Variants of a three-helix minibinder against a RelE/ParE family toxin

The target is a RelE/ParE family toxin from Helicobacter, from the toxic half of a type II toxin-antitoxin pair. The binder is a 73-residue minibinder.

Target sequence: MQLEIQAPAFKEIQKDFDRKTQEQIIEKLAYFAQNYESIIQTKNVEKLQNSDVYKYRLSLDIRAIFITYYEYENGIIVILSVTSRQNAYKSTKMQKYENLANDFLKSHKTPKKEIK

Starting binder sequence: MNAAEEFFDAAENKDRFSYRQAFSLLQKLLRELFKQMKKNKNNKEKRKKLRKEFRQLIRAFLDYMEKIDDDDQ

In silico complex, binder last:
């Protein structure tokens, strides 16, 4: 699948993590997109509540929040946020993630979504 | 020329990359690296070199993004 890291998510990566961790995050996200079909079947990927928003465990302490978007046969992993495990589970964050997802979808005509 | 050198070479040929342009270039170069990794999956030495090149490319991208963040202030 194609990887897209939204600008706000990239700002979080630069701001909240040291340089070595930033390198690991980008590396793991690139591998996630390359190996999406196998990784999505693991315990490291979970759906958040009753939404189309997912989390991916990058490490013990780091989560990537993402949606998928399909245009014809081309799938895109859209990274909305990269944050600590503690912050990723806060219920106050769900509205933020939904807003970020809607912003992406508004800039792209909304085709049929694929469920995990 | 390796992927990190290609990234810097392209970035120097423009006055300024936006995040979107820099990430697009990163993705192009990553696709080539993953293609080479697949082509050489049975060659352990080549895969080791490609893995090192992959990390160097990511460092080059992050170095560039730090530079333009400073300029945007």
């Amino acid at each position: 699948m194609q990887l897209e890291i939204q600008a706000p998510a990239f700002k979080e990566i630069q701001k909240d993590f040291d340089r070595k961790t930033q390198e690991q995050i980008i590396e793991k996200l690139a591998y996630f997109a390359q190996n999406y079909e196998s990784i999505i079947q693991t315990k490291n990927v979970e759906k958040l509540q009753n939404s189309d928003v997912y989390k991916y465990r990058l490490s013990l302490d780091i989560r990537a929040i993402f949606i998928t978007y399909y245009e014809y046969e081309n799938g895109i992993i859209v990274i909305l946020s990269v944050t600590s495990r503690q912050n990723a589970y806060k219920s106050t964050k769900m509205q933020k993630y939904e807003n970020l997802a809607n912003d992406f979808l508004k800039s792209h005509k909304t085709p049929k979504k694929e469920i995990k | 020329m390796n992927a990190a050198e290609e990234f810097f070479d392209a970035a120097e040929n423009k006055d300024r990359f936006s995040y979107r342009q820099a990430f697009s270039l990163l993705q192009k170069l990553l696709r080539e690296l993953f293609k080479q990794m697949k082509k050489n999956k049975n060659n352990k030495e080549k895969r080791k070199k490609l893995r090192k090149e992959f990390r160097q490319l990511i460092r080059a991208f992050l170095d560039y993004m730090e530079k333009i963040d400073d300029d945007d202030q």

Every structure and every outcome below was computed; nothing was measured at the bench. Each variant was built on the working design, meaning the best design so far, and took its place only if it was predicted to be better.

The starting binder touched the target with its second and third helices. On helix 2, binder Y19, F23 and Q27 lay along the target's first strand (L3, E4, I5), with Y19 also reaching target A7 and F10, while binder F34 sat against target A30, Y31 and Q34. On helix 3, binder R51, F54, I58 and R59 faced a target helix carrying the acids E23 and E27. Farther along, binder F61, L62 and M65 covered target F10, binder D63 and E66 paired with target R19, and binder D69 reached target K11 and Q14.

Variant 1. The replacements were F54L and R59K, both on helix 3. The variant was predicted to bind better than the starting design, so both were carried forward. Binder F54 had packed on target E27 and A30; L54 kept only E27. R59 had paired its charge with target E23 while its backbone hydrogen-bonded to R19; K59 kept the backbone bond but not the salt bridge. Nearby, binder R55 gained a salt bridge with E27. That new charge pair may have offset the losses, though the two replacements cannot be separated.

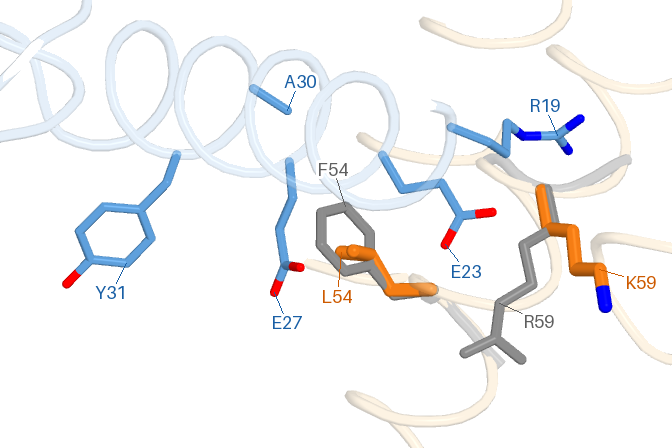
Binder F54L and R59K near target R19, E23, E27, A30 and Y31, with the old side chains gray, the new ones orange and the target's residues blue. The close-ups each come from a single predicted structure, whose polar contacts are dashed; the text follows the consensus of the predictions, so the two can differ.

Variant 2. F23P and Q27L changed two helix 2 residues facing the target's first strand. By the model, this variant was far less likely to bind, and the working design stayed. F23 had packed on target L3, E4 and I5; P23 touched F10 instead. Q27 had hydrogen-bonded to the backbone of L3; L27 packed on the strand but could not make that bond. Binder Y19 also lost its bond to the I5 backbone. Proline disrupts helices, which probably contributed.

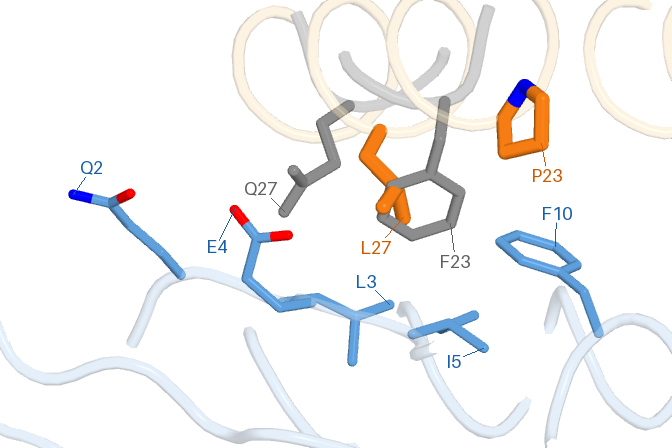
Binder F23P and Q27L near target Q2, L3, E4, I5 and F10.

Variant 3. F61L and D63W were made together on helix 3. The prediction was much weaker binding, and neither was kept. In the working design, F61 packed on target F10 and D63 formed a salt bridge with R19. The model could not place the variant reliably, so its new contacts are unknown. Tryptophan carries no negative charge to pair with R19, a likely part of the loss.

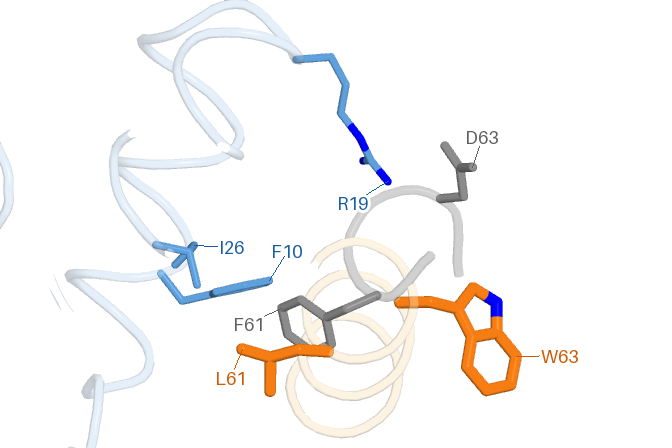
Binder F61L and D63W near target F10, R19 and I26.

Variant 4. Here F23I on helix 2 was combined with R55K on helix 3. The variant was predicted to bind far worse than the working design, which remained in place. I23 held on to target I5 alone, where F23 had also covered L3 and E4. K55 made no steady contact, so the salt bridge with E27 disappeared, as did Y19's bond to the I5 backbone. Isoleucine's smaller side chain, without a ring, may explain the thinner cover on the strand.

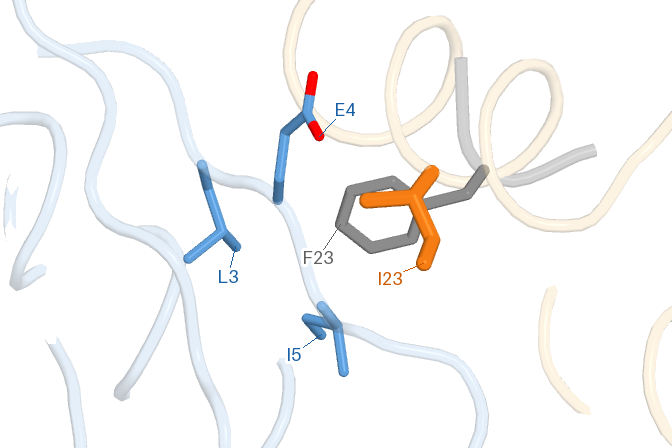
Binder F23I near target L3, E4 and I5.

Variant 5. Four replacements came together: F34Y, K59H, F61V and L62E. Binding was predicted to be far weaker, and all four were dropped. They altered the packing of F34 on target A30, Y31 and Q34, the K59 backbone bond to R19, the packing of F61 on F10, and the contacts of L62 with F10, R19, Q22 and E23. No dependable placement emerged to show what replaced them. A charged glutamate is a poor match for the greasy face of F10, which may have hurt.

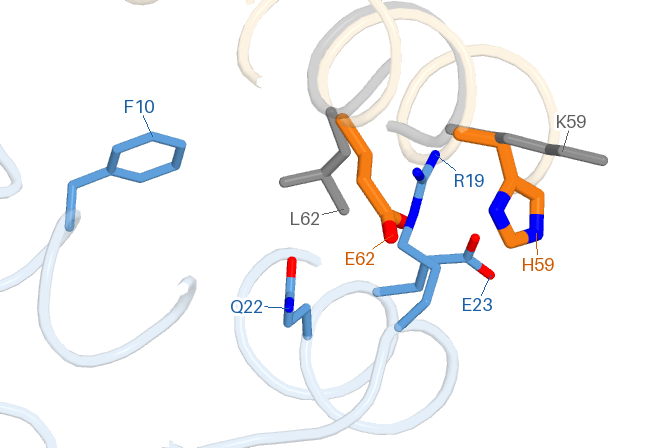
Binder K59H and L62E near target F10, R19, Q22 and E23, with the variant laid onto the earlier design's pose.

Variant 6. L26N and R55Y were tried next. The variant was less likely to bind, by the model, so the working design was unchanged. L26 had only grazed target I26, and N26 made no steady contact. Y55 packed on E23, I26 and E27, but tyrosine has no positive charge to pair with E27. The binder also shifted: Y19 lost the I5 backbone and F10, and F23 left L3. The added packing apparently did not repay those losses.

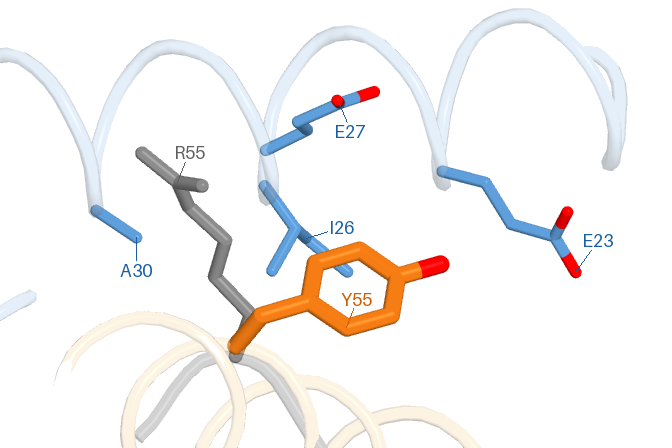
Binder R55Y near target E23, I26, E27 and A30, with the old binder laid onto the new pose.

Variant 7. F23M, L26Y, F34L and L54I were introduced at once. This variant was predicted to bind much more weakly and was set aside. M23 only grazed target I5 and F10, L34 kept Q34 but lost A30 and Y31, and I54 no longer held E27. Y26 did no more than L26 had. Swapping two broad aromatic rings for slimmer side chains probably thinned the interface, though the shares cannot be divided.

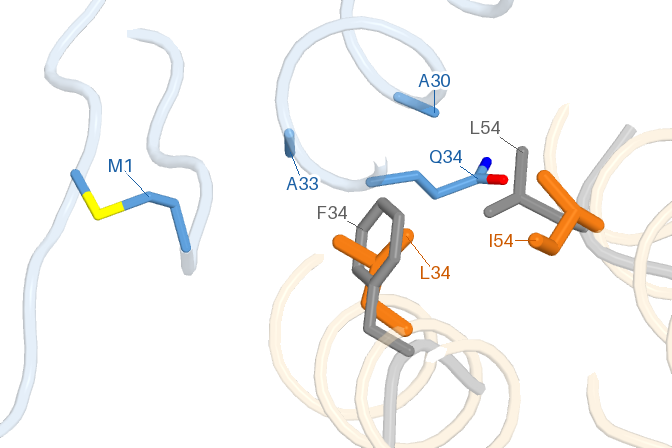
Binder F34L and L54I near target M1, A30, A33 and Q34, with the old binder laid onto the new pose.

Variant 8. F23M returned, this time with R55V. Predicted binding was weaker, and the working design was retained. M23 packed on target A7 and F10 instead of the strand, and V55 touched I26 and E27 without a salt bridge. The pose moved, and the bonds from Y19 to the I5 backbone and from Q27 to the L3 backbone were both lost. Valine's lack of charge opposite E27 is one plausible reason.

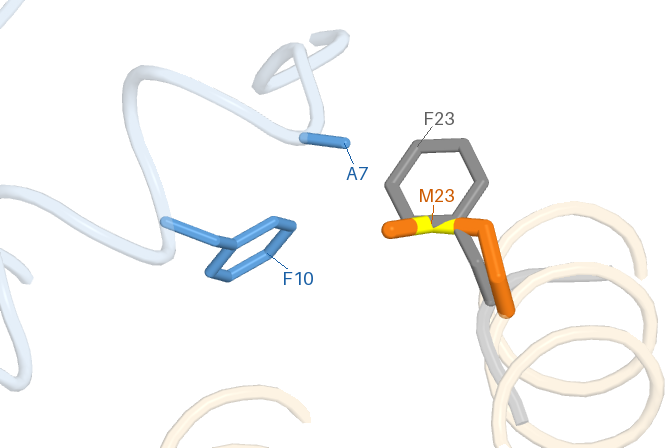
Binder F23M near target A7 and F10, with the old binder laid onto the new pose.

Variant 9. The set was Y19E, I58V, L62Q and E66Y. It was predicted to bind far worse, and nothing was carried forward. The replaced side chains had spanned the site: Y19 on target I5, A7 and F10; I58 on E23, I26 and E27; L62 on F10, R19, Q22 and E23; and E66 in a salt bridge with R19. The variant's pose was too uncertain to read. Losing greasy surface and an acid together is a reasonable suspect.

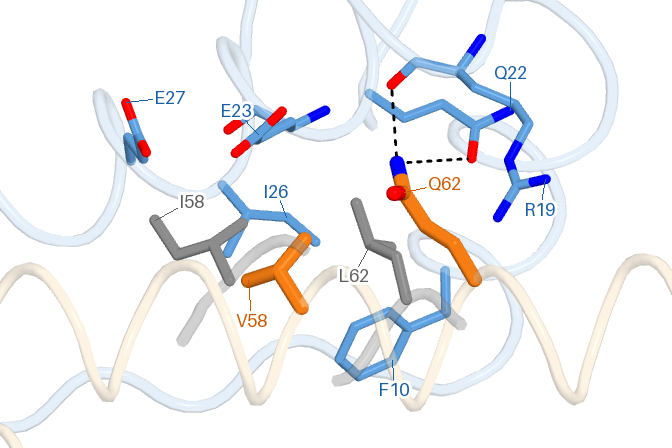
Binder I58V and L62Q near target F10, R19, Q22, E23, I26 and E27.

Variant 10. F23T, R51V, R55K and F61T were combined. By the model, the variant was far less likely to bind than the working design, which stayed. T23 left the strand for target F10, and T61 made no steady contact in place of F61's packing on F10. K55 rested on E27 without a salt bridge. R51, by then idle in the working design, stayed idle as V51. Threonine is small and partly polar, so it likely covers this surface poorly.

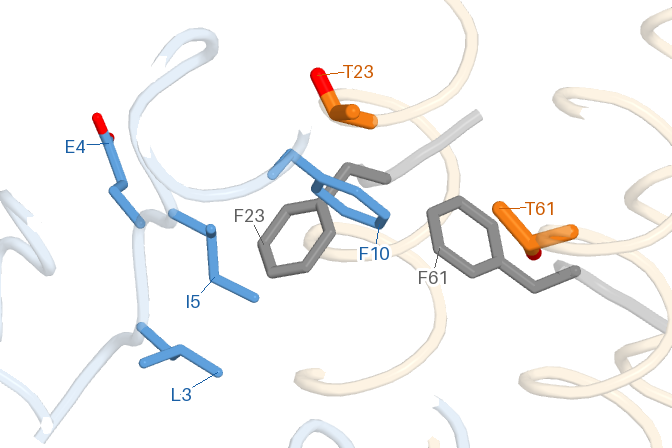
Binder F23T and F61T near target L3, E4, I5 and F10.

Variant 11. Y19F, F23I, E45K and M65V were tested as a group. Predicted binding fell sharply, and the group was rejected. F19 still packed on target A7 and F10, but phenylalanine lacks the hydroxyl that let Y19 hydrogen-bond to the I5 backbone. I23 packed on F10 rather than the strand. V65 still touched F10 as M65 had, and position 45 had no steady contact before or after.

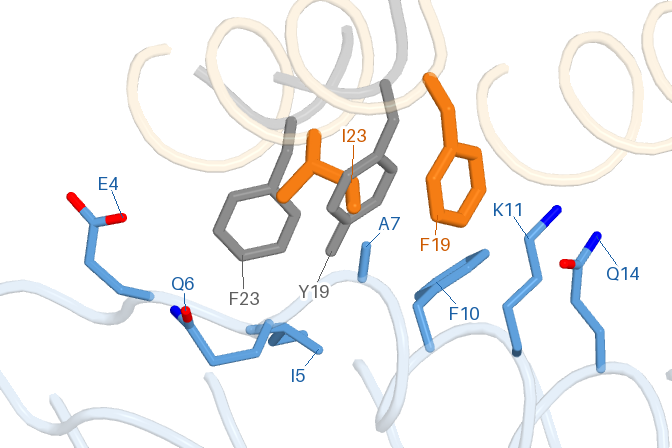
Binder Y19F and F23I near target E4, I5, Q6, A7, F10, K11 and Q14.

Variant 12. F61M and E66L were paired on helix 3. The pair was predicted to bind much worse, leaving the working design as it was. F61 had packed on target F10, and E66 had formed a salt bridge with R19. The modelled complex was not trustworthy enough to show new contacts. Leucine cannot pair with R19's charge, which may account for part of the drop.

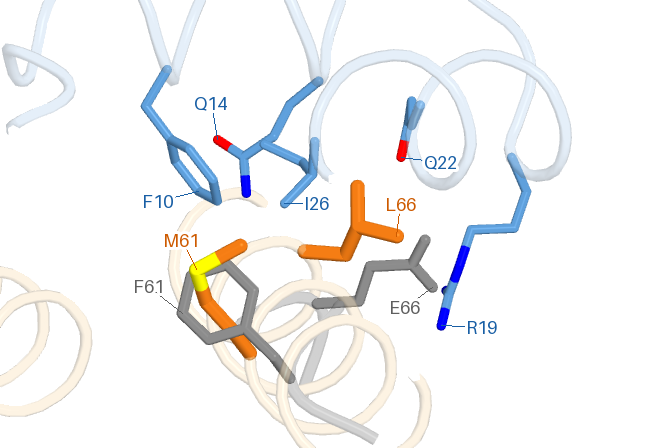
Binder F61M and E66L near target F10, Q14, R19, Q22 and I26.

Variant 13. Q27D, L30R, R31K and D69E were made together. The variant was predicted to bind more tightly, and all four became part of the working design. D27 kept Q27's bond to the L3 backbone and its packing there. L30 had only brushed target A30; R30 hydrogen-bonded to the backbone of M1. K31 packed on Q2, where R31 had made no steady contact, and E69 kept the bond to Q14. Longer polar reach toward the start of the target chain may have helped, but no single replacement can be credited.

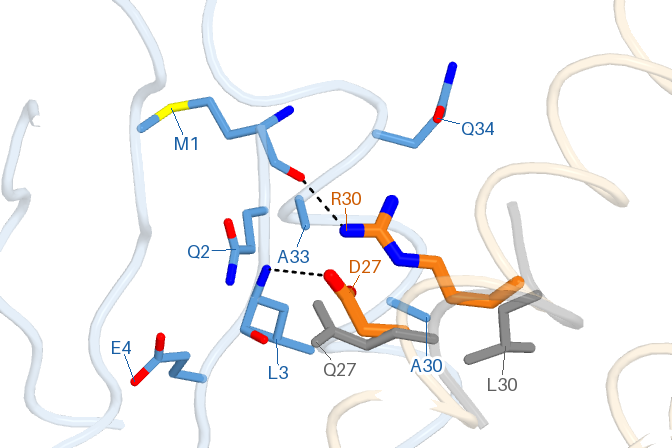
Binder Q27D and L30R near target M1, Q2, L3, E4, A30, A33 and Q34.

Variant 14. R20P, K59E, L62F and M65F followed. Binding was predicted to be weaker, and the working design held its place. F62 and F65 touched the same target residues as L62 and M65. E59 kept the backbone bond to R19 but put a negative charge close to target E23, where repulsion is likely. P20 lost R20's faint touches, and R55 no longer packed on E27.

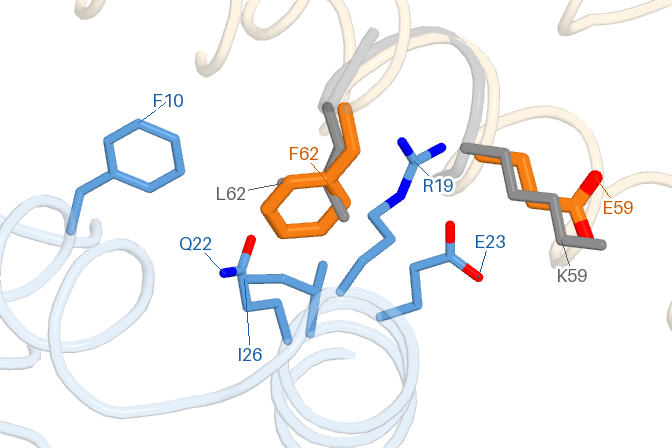
Binder K59E and L62F near target F10, R19, Q22, E23 and I26.

Variant 15. D9K on helix 1 was joined with F23M. The model saw next to no difference in binding, so the working design was not replaced. Position 9 made no steady contact with either residue. M23 stayed on target L3 and I5, giving up only E4, and D27 also came to pack on Q2. Methionine is long and greasy, which may be why it could stand in here.

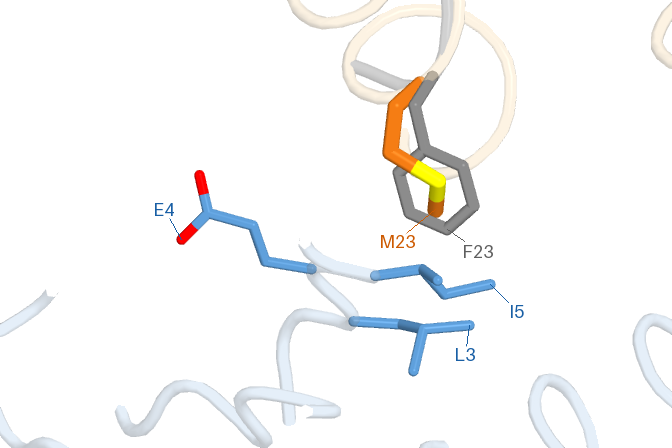
Binder F23M near target L3, E4 and I5.

Variant 16. D27L, R55Y, D63E and E66A were introduced together. The variant was predicted to bind far more weakly, and none was kept. At stake were D27's bond to the L3 backbone, R55's salt bridge with E27, and the pairing of D63 and E66 with R19. The prediction settled on no clear arrangement. Three of the four replacements removed a charge, a likely though unproven cause.

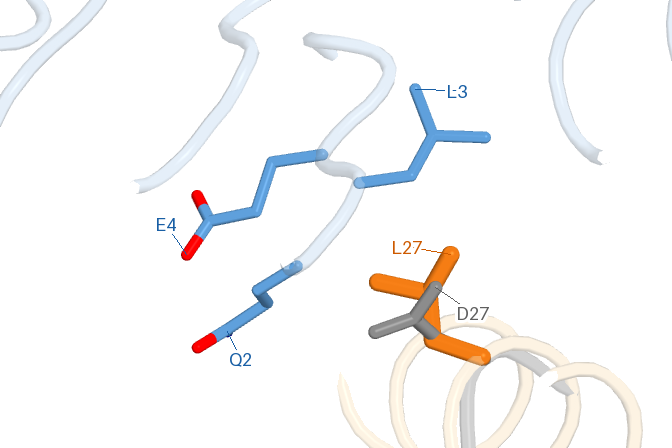
Binder D27L near target Q2, L3 and E4, with the variant laid onto the earlier design's pose.

Variant 17. R30V, K31E, R51H and F61Q were combined. Binding was predicted to be worse, so the working design stood. The binder took up a different pose, in which V30 packed on target Q24, E31 formed a salt bridge with K20, H51 hydrogen-bonded to E27 and Q61 to K28. R30's bond to the M1 backbone and F61's packing on F10 and I26 were gone. Those new polar contacts evidently did not compensate, though the contacts alone do not say why.

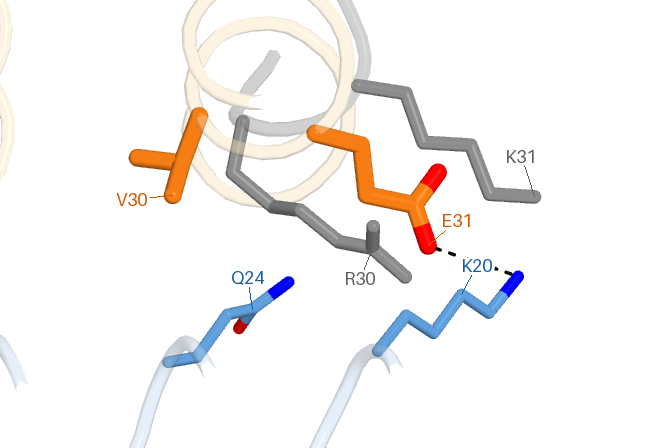
Binder R30V and K31E near target K20 and Q24, with the old binder laid onto the new pose.

Variant 18. F34A, R55I, K59R and L62G came as a set. It was far less likely to bind, by the model, and was discarded. F34 had covered target A30, Y31 and Q34, R55 had paired with E27, K59 had packed on E23, and L62 had covered F10, R19, Q22, E23 and I26. The new arrangement could not be resolved. Alanine and glycine leave little side chain to fill such contacts, a probable weakness.

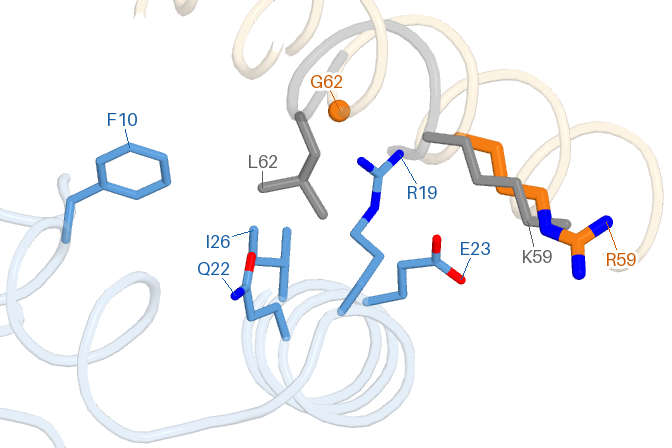
Binder K59R and L62G near target F10, R19, Q22, E23 and I26, with the variant laid onto the earlier design's pose.

Variant 19. F23L, K59Q, E66K and E69H were tried together. Predicted binding was far weaker, and the working design was kept. F23 had packed on the strand, K59 on target E23, E66 had paired with R19 and E69 had bonded to Q14. Again the model offered no reliable pose. E66K would set a positive charge where an acid had met R19, so repulsion is a fair guess.

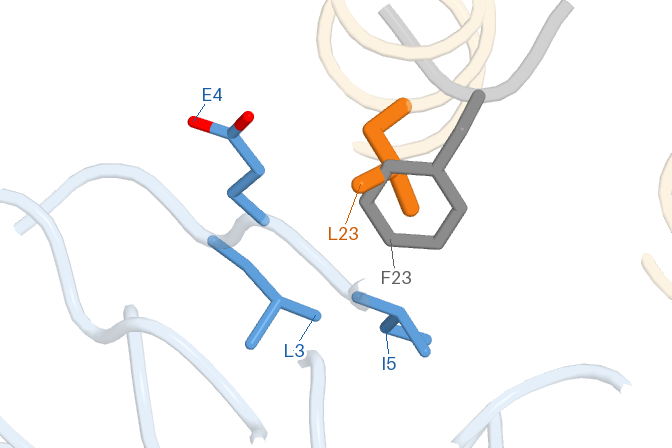
Binder F23L near target L3, E4 and I5.

The best design overall was variant 13, which carries F54L and R59K as well as Q27D, L30R, R31K and D69E. It was predicted to bind better than the starting design.

Final binder sequence: MNAAEEFFDAAENKDRFSYRQAFSLLDKLRKELFKQMKKNKNNKEKRKKLRKELRQLIKAFLDYMEKIEDDDQ

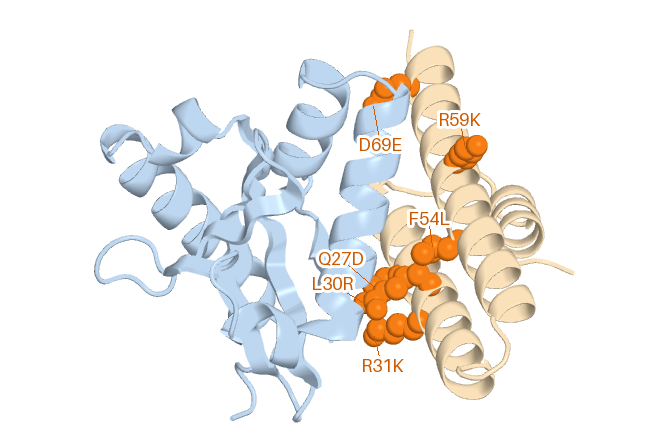
The whole final complex, with the target pale blue, the binder pale orange and the side chains that differ from the start shown as orange spheres.

What this target wants from a binder, as far as the predictions go, is a greasy core framed by well-placed polar groups. Most replacements were tested in groups, so these lessons are tendencies rather than proofs.

Along the target's first strand, the predictions favor an aromatic residue at binder position 23. Methionine held level once, but proline, isoleucine, threonine and leucine appeared only in losing variants. Tyrosine suits position 19, where its hydroxyl can bond to the I5 backbone. Position 27 favors a side chain that can bond to the L3 backbone: glutamine and aspartate both did, while leucine was in two poor variants. R30 and K31 extend the contact to M1 and Q2.

Around target F10, the predictions favor phenylalanine at 61 and leucine at 62; every substitute tried there sat in a losing group, even F62, which kept the same contacts. Phenylalanine at 34, against A30, Y31 and Q34, followed the same pattern.

Charge should oppose charge. Acids at 63 and 66 suit target R19, and arginine at 55 suits E27; lysine there was in two losing groups, so positive charge alone may not be enough. Lysine at 59 sits well beside E23, where an acid risks repulsion. At 69, aspartate or glutamate can reach Q14.

What to avoid, then, is small or polar side chains over F10, lost charges opposite R19 and E27, and proline within the contacting helices. New contacts elsewhere did not reliably make up for losing these.